Client: What stands out at this site on the Paenibacillus thiol reductase thioredoxin?

Consultant: A tryptophan, in a loop just ahead of the cysteine pair that thioredoxins use for redox chemistry. The site also includes neighboring loops and a short, acidic helix.

Client: The target sequence is: MKKLSSASEFEREIQGDQTAVVKFYADWCPDCKRLDQHFGQIISEYPTFNFYDVNVEELVDVAEGQDVRGIPSLLVFRNGQKVAHLHSANLKTPQQARDFLNTL

The starting nanobody, numbered sequentially rather than by an antibody scheme, is: QVQLQESGGGLVQPGGSLRLSCAASGSNDRILAMGWYRQAPGKQREQVATIYLNGTTTYADSVKGRFTISRDNAKNTVYLQMNSLKPEDTAVYYCNAYVLTPGGRLERSWGQGTQVTVSS

Computed backbone of the complex, before any changes:
Amino acid sequence: MKKLSSASEFEREIQGDQTAVVKFYADWCPDCKRLDQHFGQIISEYPTFNFYDVNVEELVDVAEGQDVRGIPSLLVFRNGQKVAHLHSANLKTPQQARDFLNTL
Amino acid sequence: QVQLQESGGGLVQPGGSLRLSCAASGSNDRILAMGWYRQAPGKQREQVATIYLNGTTTYADSVKGRFTISRDNAKNTVYLQMNSLKPEDTAVYYCNAYVLTPGGRLERSWGQGTQVTVSS
């Protein structure tokens, strides 16, 4: 999983035809930390997806521009287009992440 | 809930200057961005300037080179320095903030607005 450190890097990494899954988080967020305990295993289950992190406090303009309204959130891109968005209200357990990713 | 208090609006002649202030208070929310929108009579509210937590700024094309947004982190206050004012800058100017709540929600808060009038 790669942490994106600039808006330019974000824009570049979402342009490919491979599915890009971007997790939006903050360092202090308890729900984000709980998800992180399981996310390494989740990543291994989807080897054809590219996984990225965005810290919402670092890349505020990206979070705002993508309509991120809670953390953690999973946003999915193909060819520069957002094709799916899992809001934080529906991302409380690792199984909710798997269920979402299985729809892609 | 973050509270936003604007000040500094008023009447000014074309070519003049004003400085708007917006103080944020009353919340444990993390302020990720603050900025200014404006709404003229009969028009939609439009973005004017934003300053982000990382120091990045954005401006509407119509104000670039004339307006400058800045921040005083010690006071949780942002400023809009408005130079070379034109009659078309006449509007109600609204402060806004993009905040991250302790519960992990990302929300936008608005001030009540301050009138700027540019007229002979």

How do they meet?

Consultant: Every structure and outcome here is computed, with no measurement behind it. In CDR1, the binder's R30 forms a salt bridge with target E57, and L32 rests against target E57 and V60. In CDR2, Y52 covers target V60 and D61 and hydrogen-bonds to E64.

In CDR3, Y98 lies against target V60 and E64 and hydrogen-bonds to the V68 backbone. The binder's L100 meets that tryptophan, W28, and target I71. Its G104 and L106 make backbone hydrogen bonds with target I71 and R69 respectively, and its R108 pairs with target E64.

Client: Taking that design as the incumbent, what does N54K in CDR2 do?

Consultant: The calculation has no real preference, so the incumbent stays. The asparagine only grazes target E58, and the lysine grazes E57 and E58. A positive charge looks suited to these glutamates, but no salt bridge forms.

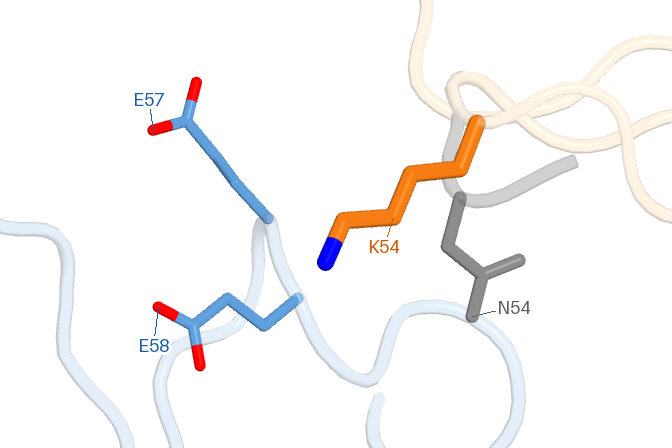
N54K near target E57 and E58, with the old side chain gray, the new one orange and target residues blue. In every panel, a dashed line is a polar contact in that particular model; the description keeps to bonds found in a majority of the models.

Client: What about L32V in CDR1?

Consultant: That swap is disfavored by the calculation. Leucine lies against target E57 and V60, whereas with valine the binder cannot be placed reliably. Valine is a carbon shorter and may not reach that surface.

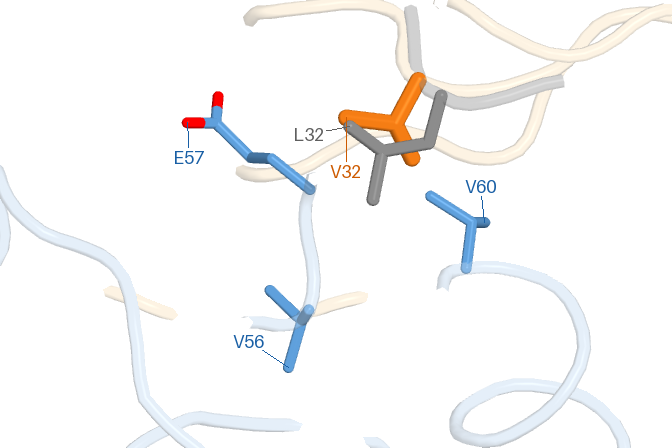
L32V with target V56, E57 and V60.

Client: And R30E in CDR1 together with L53Y in CDR2?

Consultant: The variant comes out about level and is not kept. The salt bridge to target E57 gives way to a glutamate pressed against that like charge. Position 53 goes from brushing target E57 to brushing E57 and V60. The bridge may matter little, or the tyrosine may offset its loss.

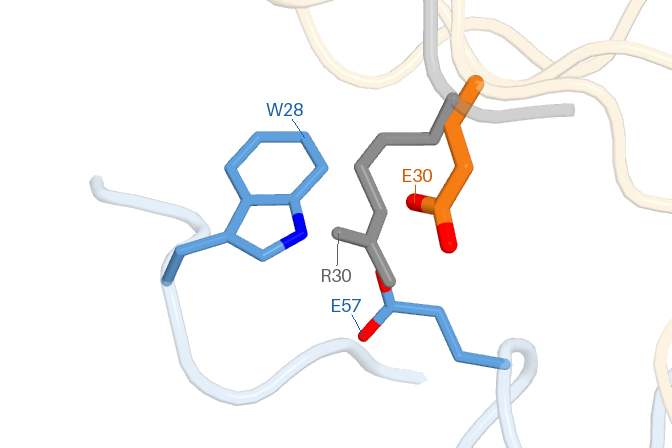
R30E with target W28 and E57.

Client: How does R30N fare when paired with L106A in CDR3?

Consultant: The calculation strongly disfavors the pair. No dependable complex emerges to replace the one in which R30 bridges to target E57 and L106 lies against target V68 and R69. Both a charge and a hydrophobic side chain are removed, and this variant cannot apportion the blame.

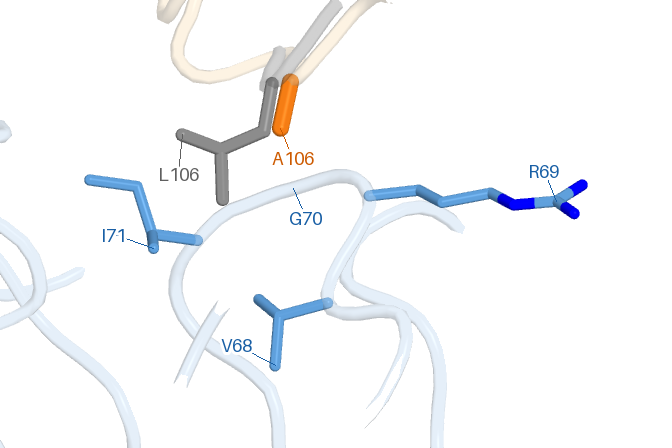
L106A with target V68, R69, G70 and I71.

Client: What happens with L106W?

Consultant: It is heavily disfavored, and the binder's placement becomes uncertain. Leucine fits against target V68 and R69 while its backbone bonds to R69. A broad, rigid indole may be too bulky to allow that close approach.

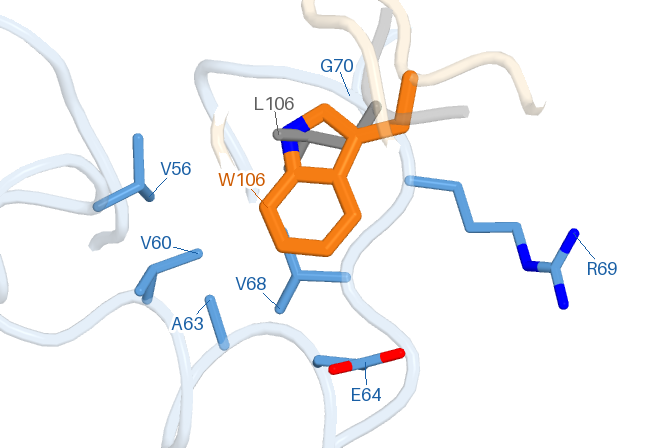
L106W amid target V56, V60, A63, E64, V68, R69 and G70.

Client: And L106A alone?

Consultant: This too is strongly disfavored, again without a reliable complex, so the alanine is enough to account for the earlier result with R30N. Alanine can still make a backbone hydrogen bond, which suggests that leucine's side-chain contact with target V68 and R69 helps hold the loop in place.

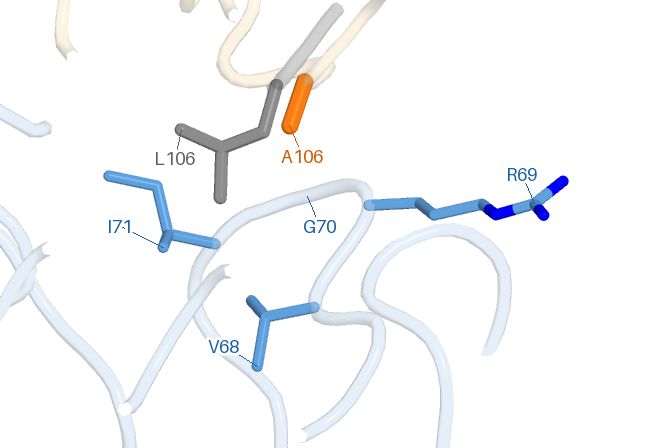
L106A beside the target loop from V68 to I71.

Client: What does the calculation make of L32I?

Consultant: It is neither favored nor disfavored, and leucine stays. Isoleucine keeps the contacts with target E57 and V60, and the binder's L106 gains one with V56. However, the binder's Y52 loses its contact with target D61 and its bond to E64, and Y98 loses its bond to the V68 backbone. Since valine is also branched near the backbone, size seems to matter more here than branching.

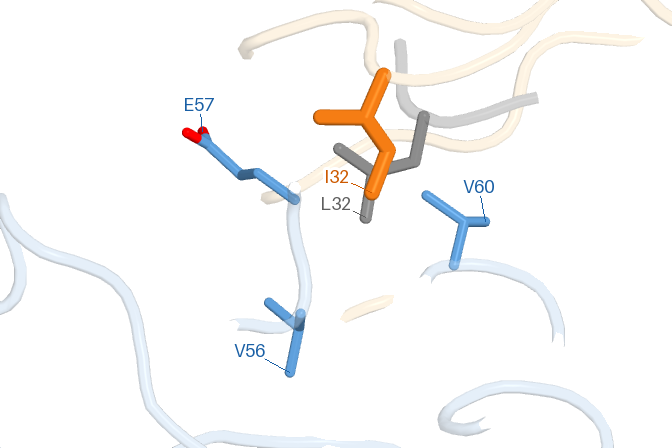
L32I with target V56, E57 and V60.

Client: Suppose Y52R in CDR2 comes with G104T in CDR3?

Consultant: The calculation disfavors that combination. Arginine keeps the contact with target D61 but loses tyrosine's cover of V60 and its bond to E64. Threonine retains glycine's backbone bond to target I71, adds another hydrogen bond there, and touches W28 and I71. The binder's Y98 and R108 also gain contacts around target A63 and E64. Losing the aromatic ring might outweigh all this, but neither swap is isolated.

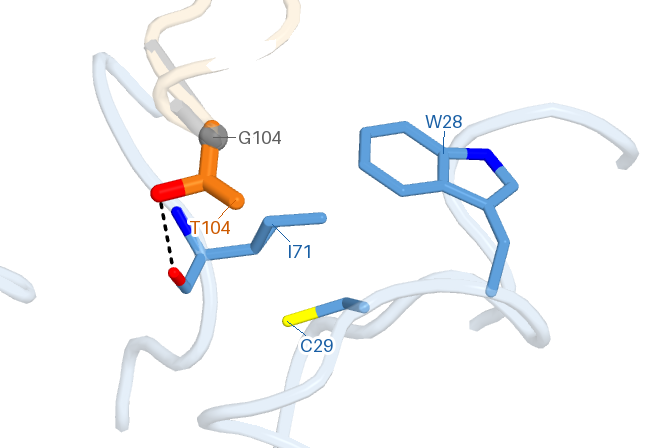
G104T with target W28, C29 and I71.

Client: How about L32A with R105N, in CDR1 and CDR3?

Consultant: They are disfavored by a wide margin, and no trustworthy arrangement is found. In the incumbent, R105 only skims target R69 and G70, while L32 sits against E57 and V60. Given the valine result, I suspect the alanine, though the asparagine may contribute.

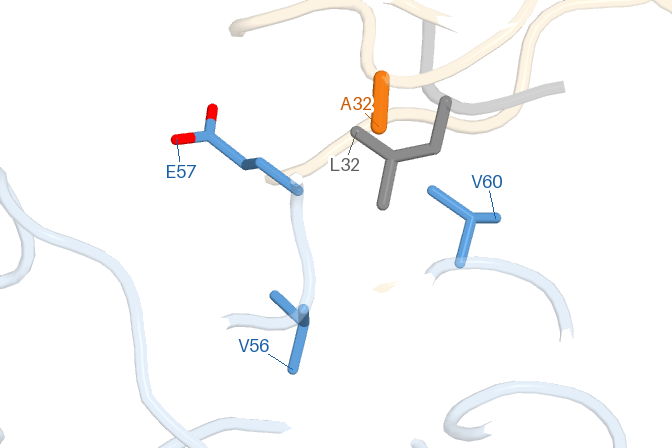
L32A with target V56, E57 and V60.

Client: Where does L106I land?

Consultant: Roughly even with the incumbent, which remains. Isoleucine preserves leucine's contacts with target V68 and R69, including the backbone bond. The binder's Y52 gains contact with target E64, and Y98 bonds to the A63 backbone, without a net benefit. Alongside alanine and tryptophan, this points to a preference for a medium-sized aliphatic side chain.

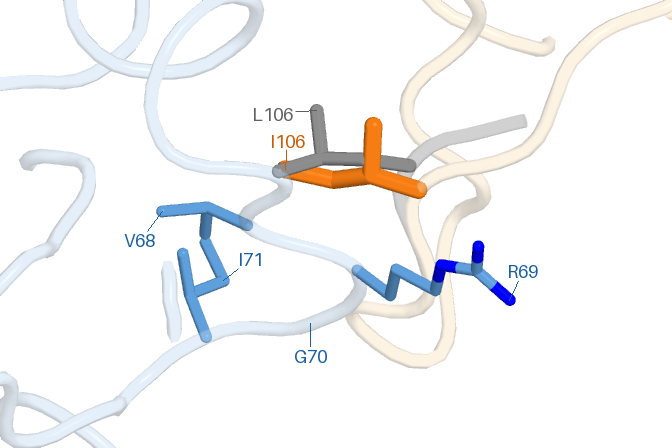
L106I with target V68, R69, G70 and I71.

Client: What follows from G104S?

Consultant: Serine is disfavored by the calculation. Glycine makes a backbone bond to target I71, but with serine the complex is too uncertain to read. A small polar group may cost glycine's flexibility while offering little to a largely nonpolar patch.

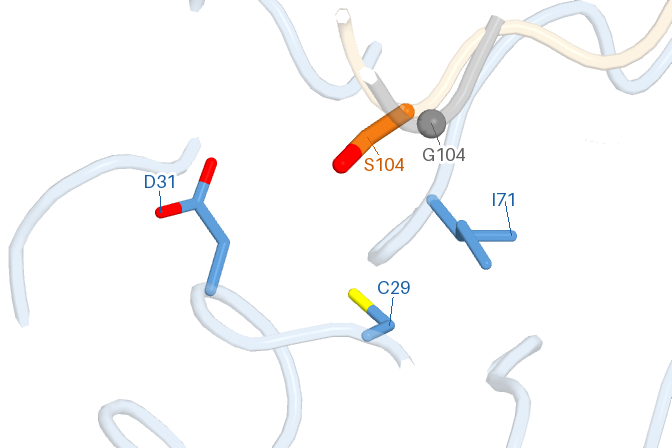
G104S with target C29, D31 and I71.

Client: And Y98V with G104M, both in CDR3?

Consultant: The calculation strongly favors this variant, which becomes the incumbent. Methionine keeps the backbone bond to target I71 and spreads across W28, C29, P30 and I71, where glycine has no side chain to offer. Valine still meets target V60 and E64 but gives up tyrosine's bond to the V68 backbone. Elsewhere in the binder, R30 reaches target W28, L106 reaches V56, and Y52 moves its hydrogen bond from E64 to D61.

A long, flexible, nonpolar side chain plausibly suits this patch better than serine or threonine. Still, the swaps arrive together, so neither can take the credit alone.

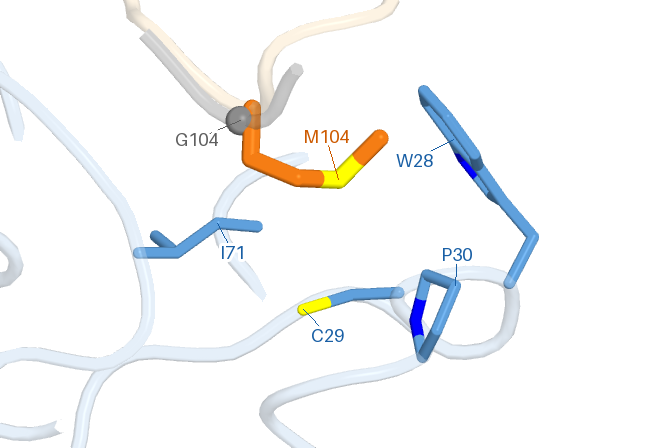
G104M with target W28, C29, P30 and I71.

Client: On that incumbent, what does T101S in CDR3 do?

Consultant: It is sharply disfavored. Threonine makes only glancing contact with target W28, and serine has no consistent contact at all. So small a change in contacts does not explain so large a drop, although threonine might help shape the loop.

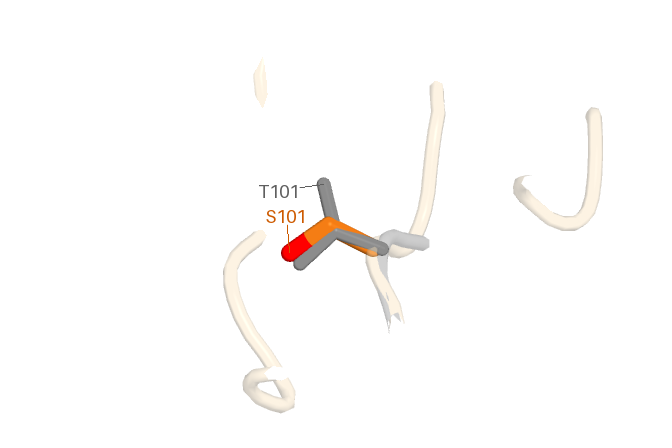
T101S, with no target residue near enough to be drawn.

Client: What is the outcome for L32Y?

Consultant: The calculation disfavors it heavily. Leucine's fit against target E57 and V60 is replaced by no convincing binding mode. The ring probably crowds this spot, so with valine apparently too small and isoleucine tolerated, the size window looks narrow.

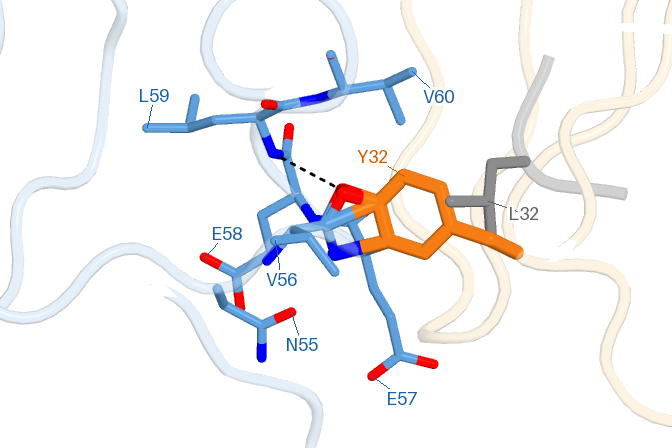
L32Y beside the target stretch from N55 to V60.

Client: And R108Y in CDR3?

Consultant: Tyrosine is strongly disfavored there, leaving the binder without a well-defined position. Arginine forms a salt bridge with target E64, which a neutral ring cannot reproduce. The lost charge is a likely cause, though the ring's shape could also matter.

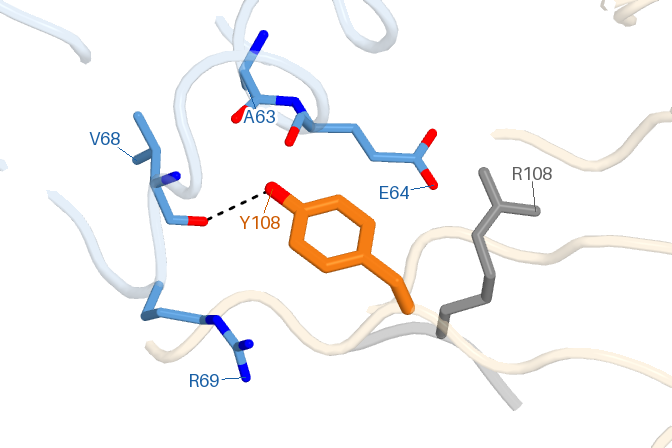
R108Y with target A63, E64, V68 and R69.

Client: How does T56A in CDR2 fare?

Consultant: It is favored by the calculation and carried forward as the new incumbent. Neither threonine nor alanine makes a lasting contact with the target, so the interface contacts offer no explanation.

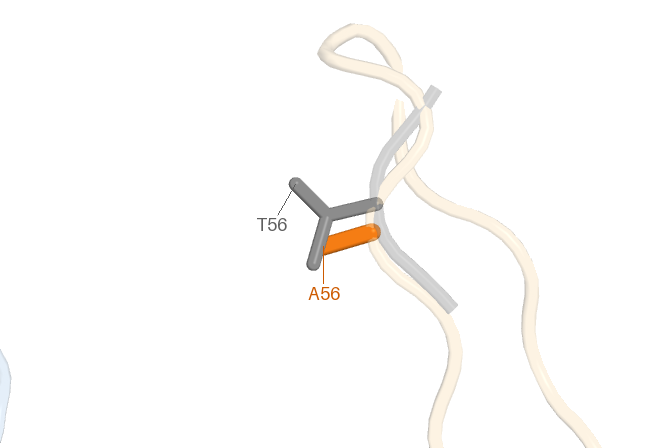
T56A, with no target residue near enough to be drawn.

Client: What about L53R in CDR2 with V98F in CDR3?

Consultant: The calculation disfavors the pair, and the incumbent stands. Arginine, like leucine, merely brushes target E57. In this incumbent V98 touches only target V60; phenylalanine adds E64, but the binder's Y52 loses its hydrogen bond to D61. The ring may nudge its neighbors, though either swap could be responsible.

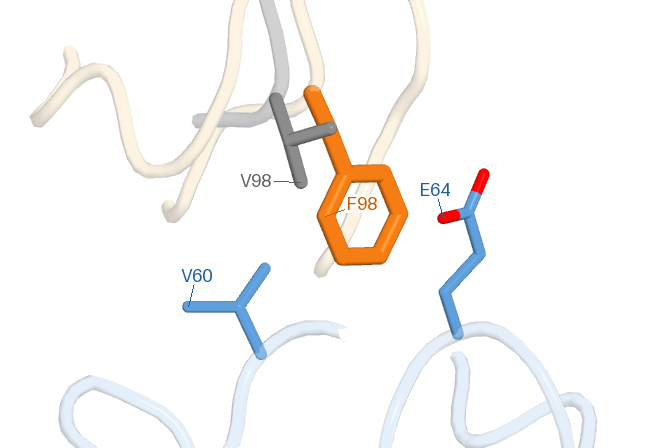
V98F with target V60 and E64.

Client: Which design is best overall?

Consultant: The one carrying T56A, Y98V and G104M. It is strongly favored over the start, and its interface is predicted with confidence.

Its sequence is: QVQLQESGGGLVQPGGSLRLSCAASGSNDRILAMGWYRQAPGKQREQVATIYLNGATTYADSVKGRFTISRDNAKNTVYLQMNSLKPEDTAVYYCNAVVLTPGMRLERSWGQGTQVTVSS

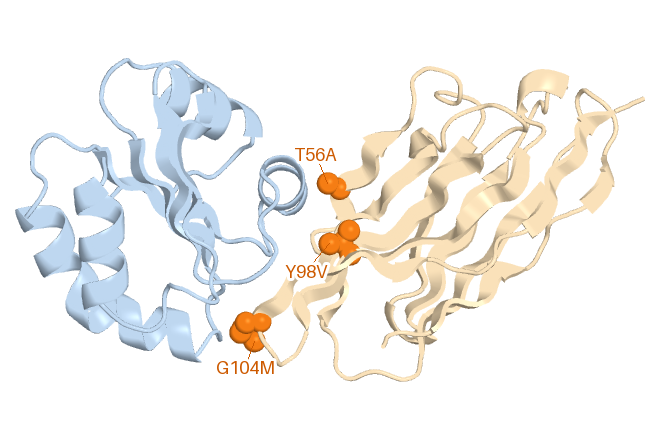
The whole final complex, with the target pale blue, the binder pale orange and side chains that differ from the start as orange spheres.

Client: So what does this target want from a binder?

Consultant: The predictions favor nonpolar cover over its tryptophan patch. The binder's L100 and M104 meet target W28 and I71, with M104 also reaching C29, although methionine's advantage is seen only together with V98. Backbone bonds from binder positions 104 and 106 to target I71 and R69 hold CDR3 alongside the loop.

They favor leucine or isoleucine at binder position 32, against target E57 and V60, and at 106, beside target V56 and R69. Along the helix, the preferred design has V98 against target V60, Y52 covering V60 and bonding to D61, and R108 pairing with E64. The binder's R30 bridges to target E57, but the case for needing that charge is weaker. For reasons the contacts leave open, threonine is preferred at binder position 101 and alanine at 56.

On the binder, the predictions argue against shrinking 32 or 106 or giving either a large ring, and against serine at 101 or 104 and tyrosine at 108. They show no gain from lysine at 54, where a positive charge only skims the target's glutamates.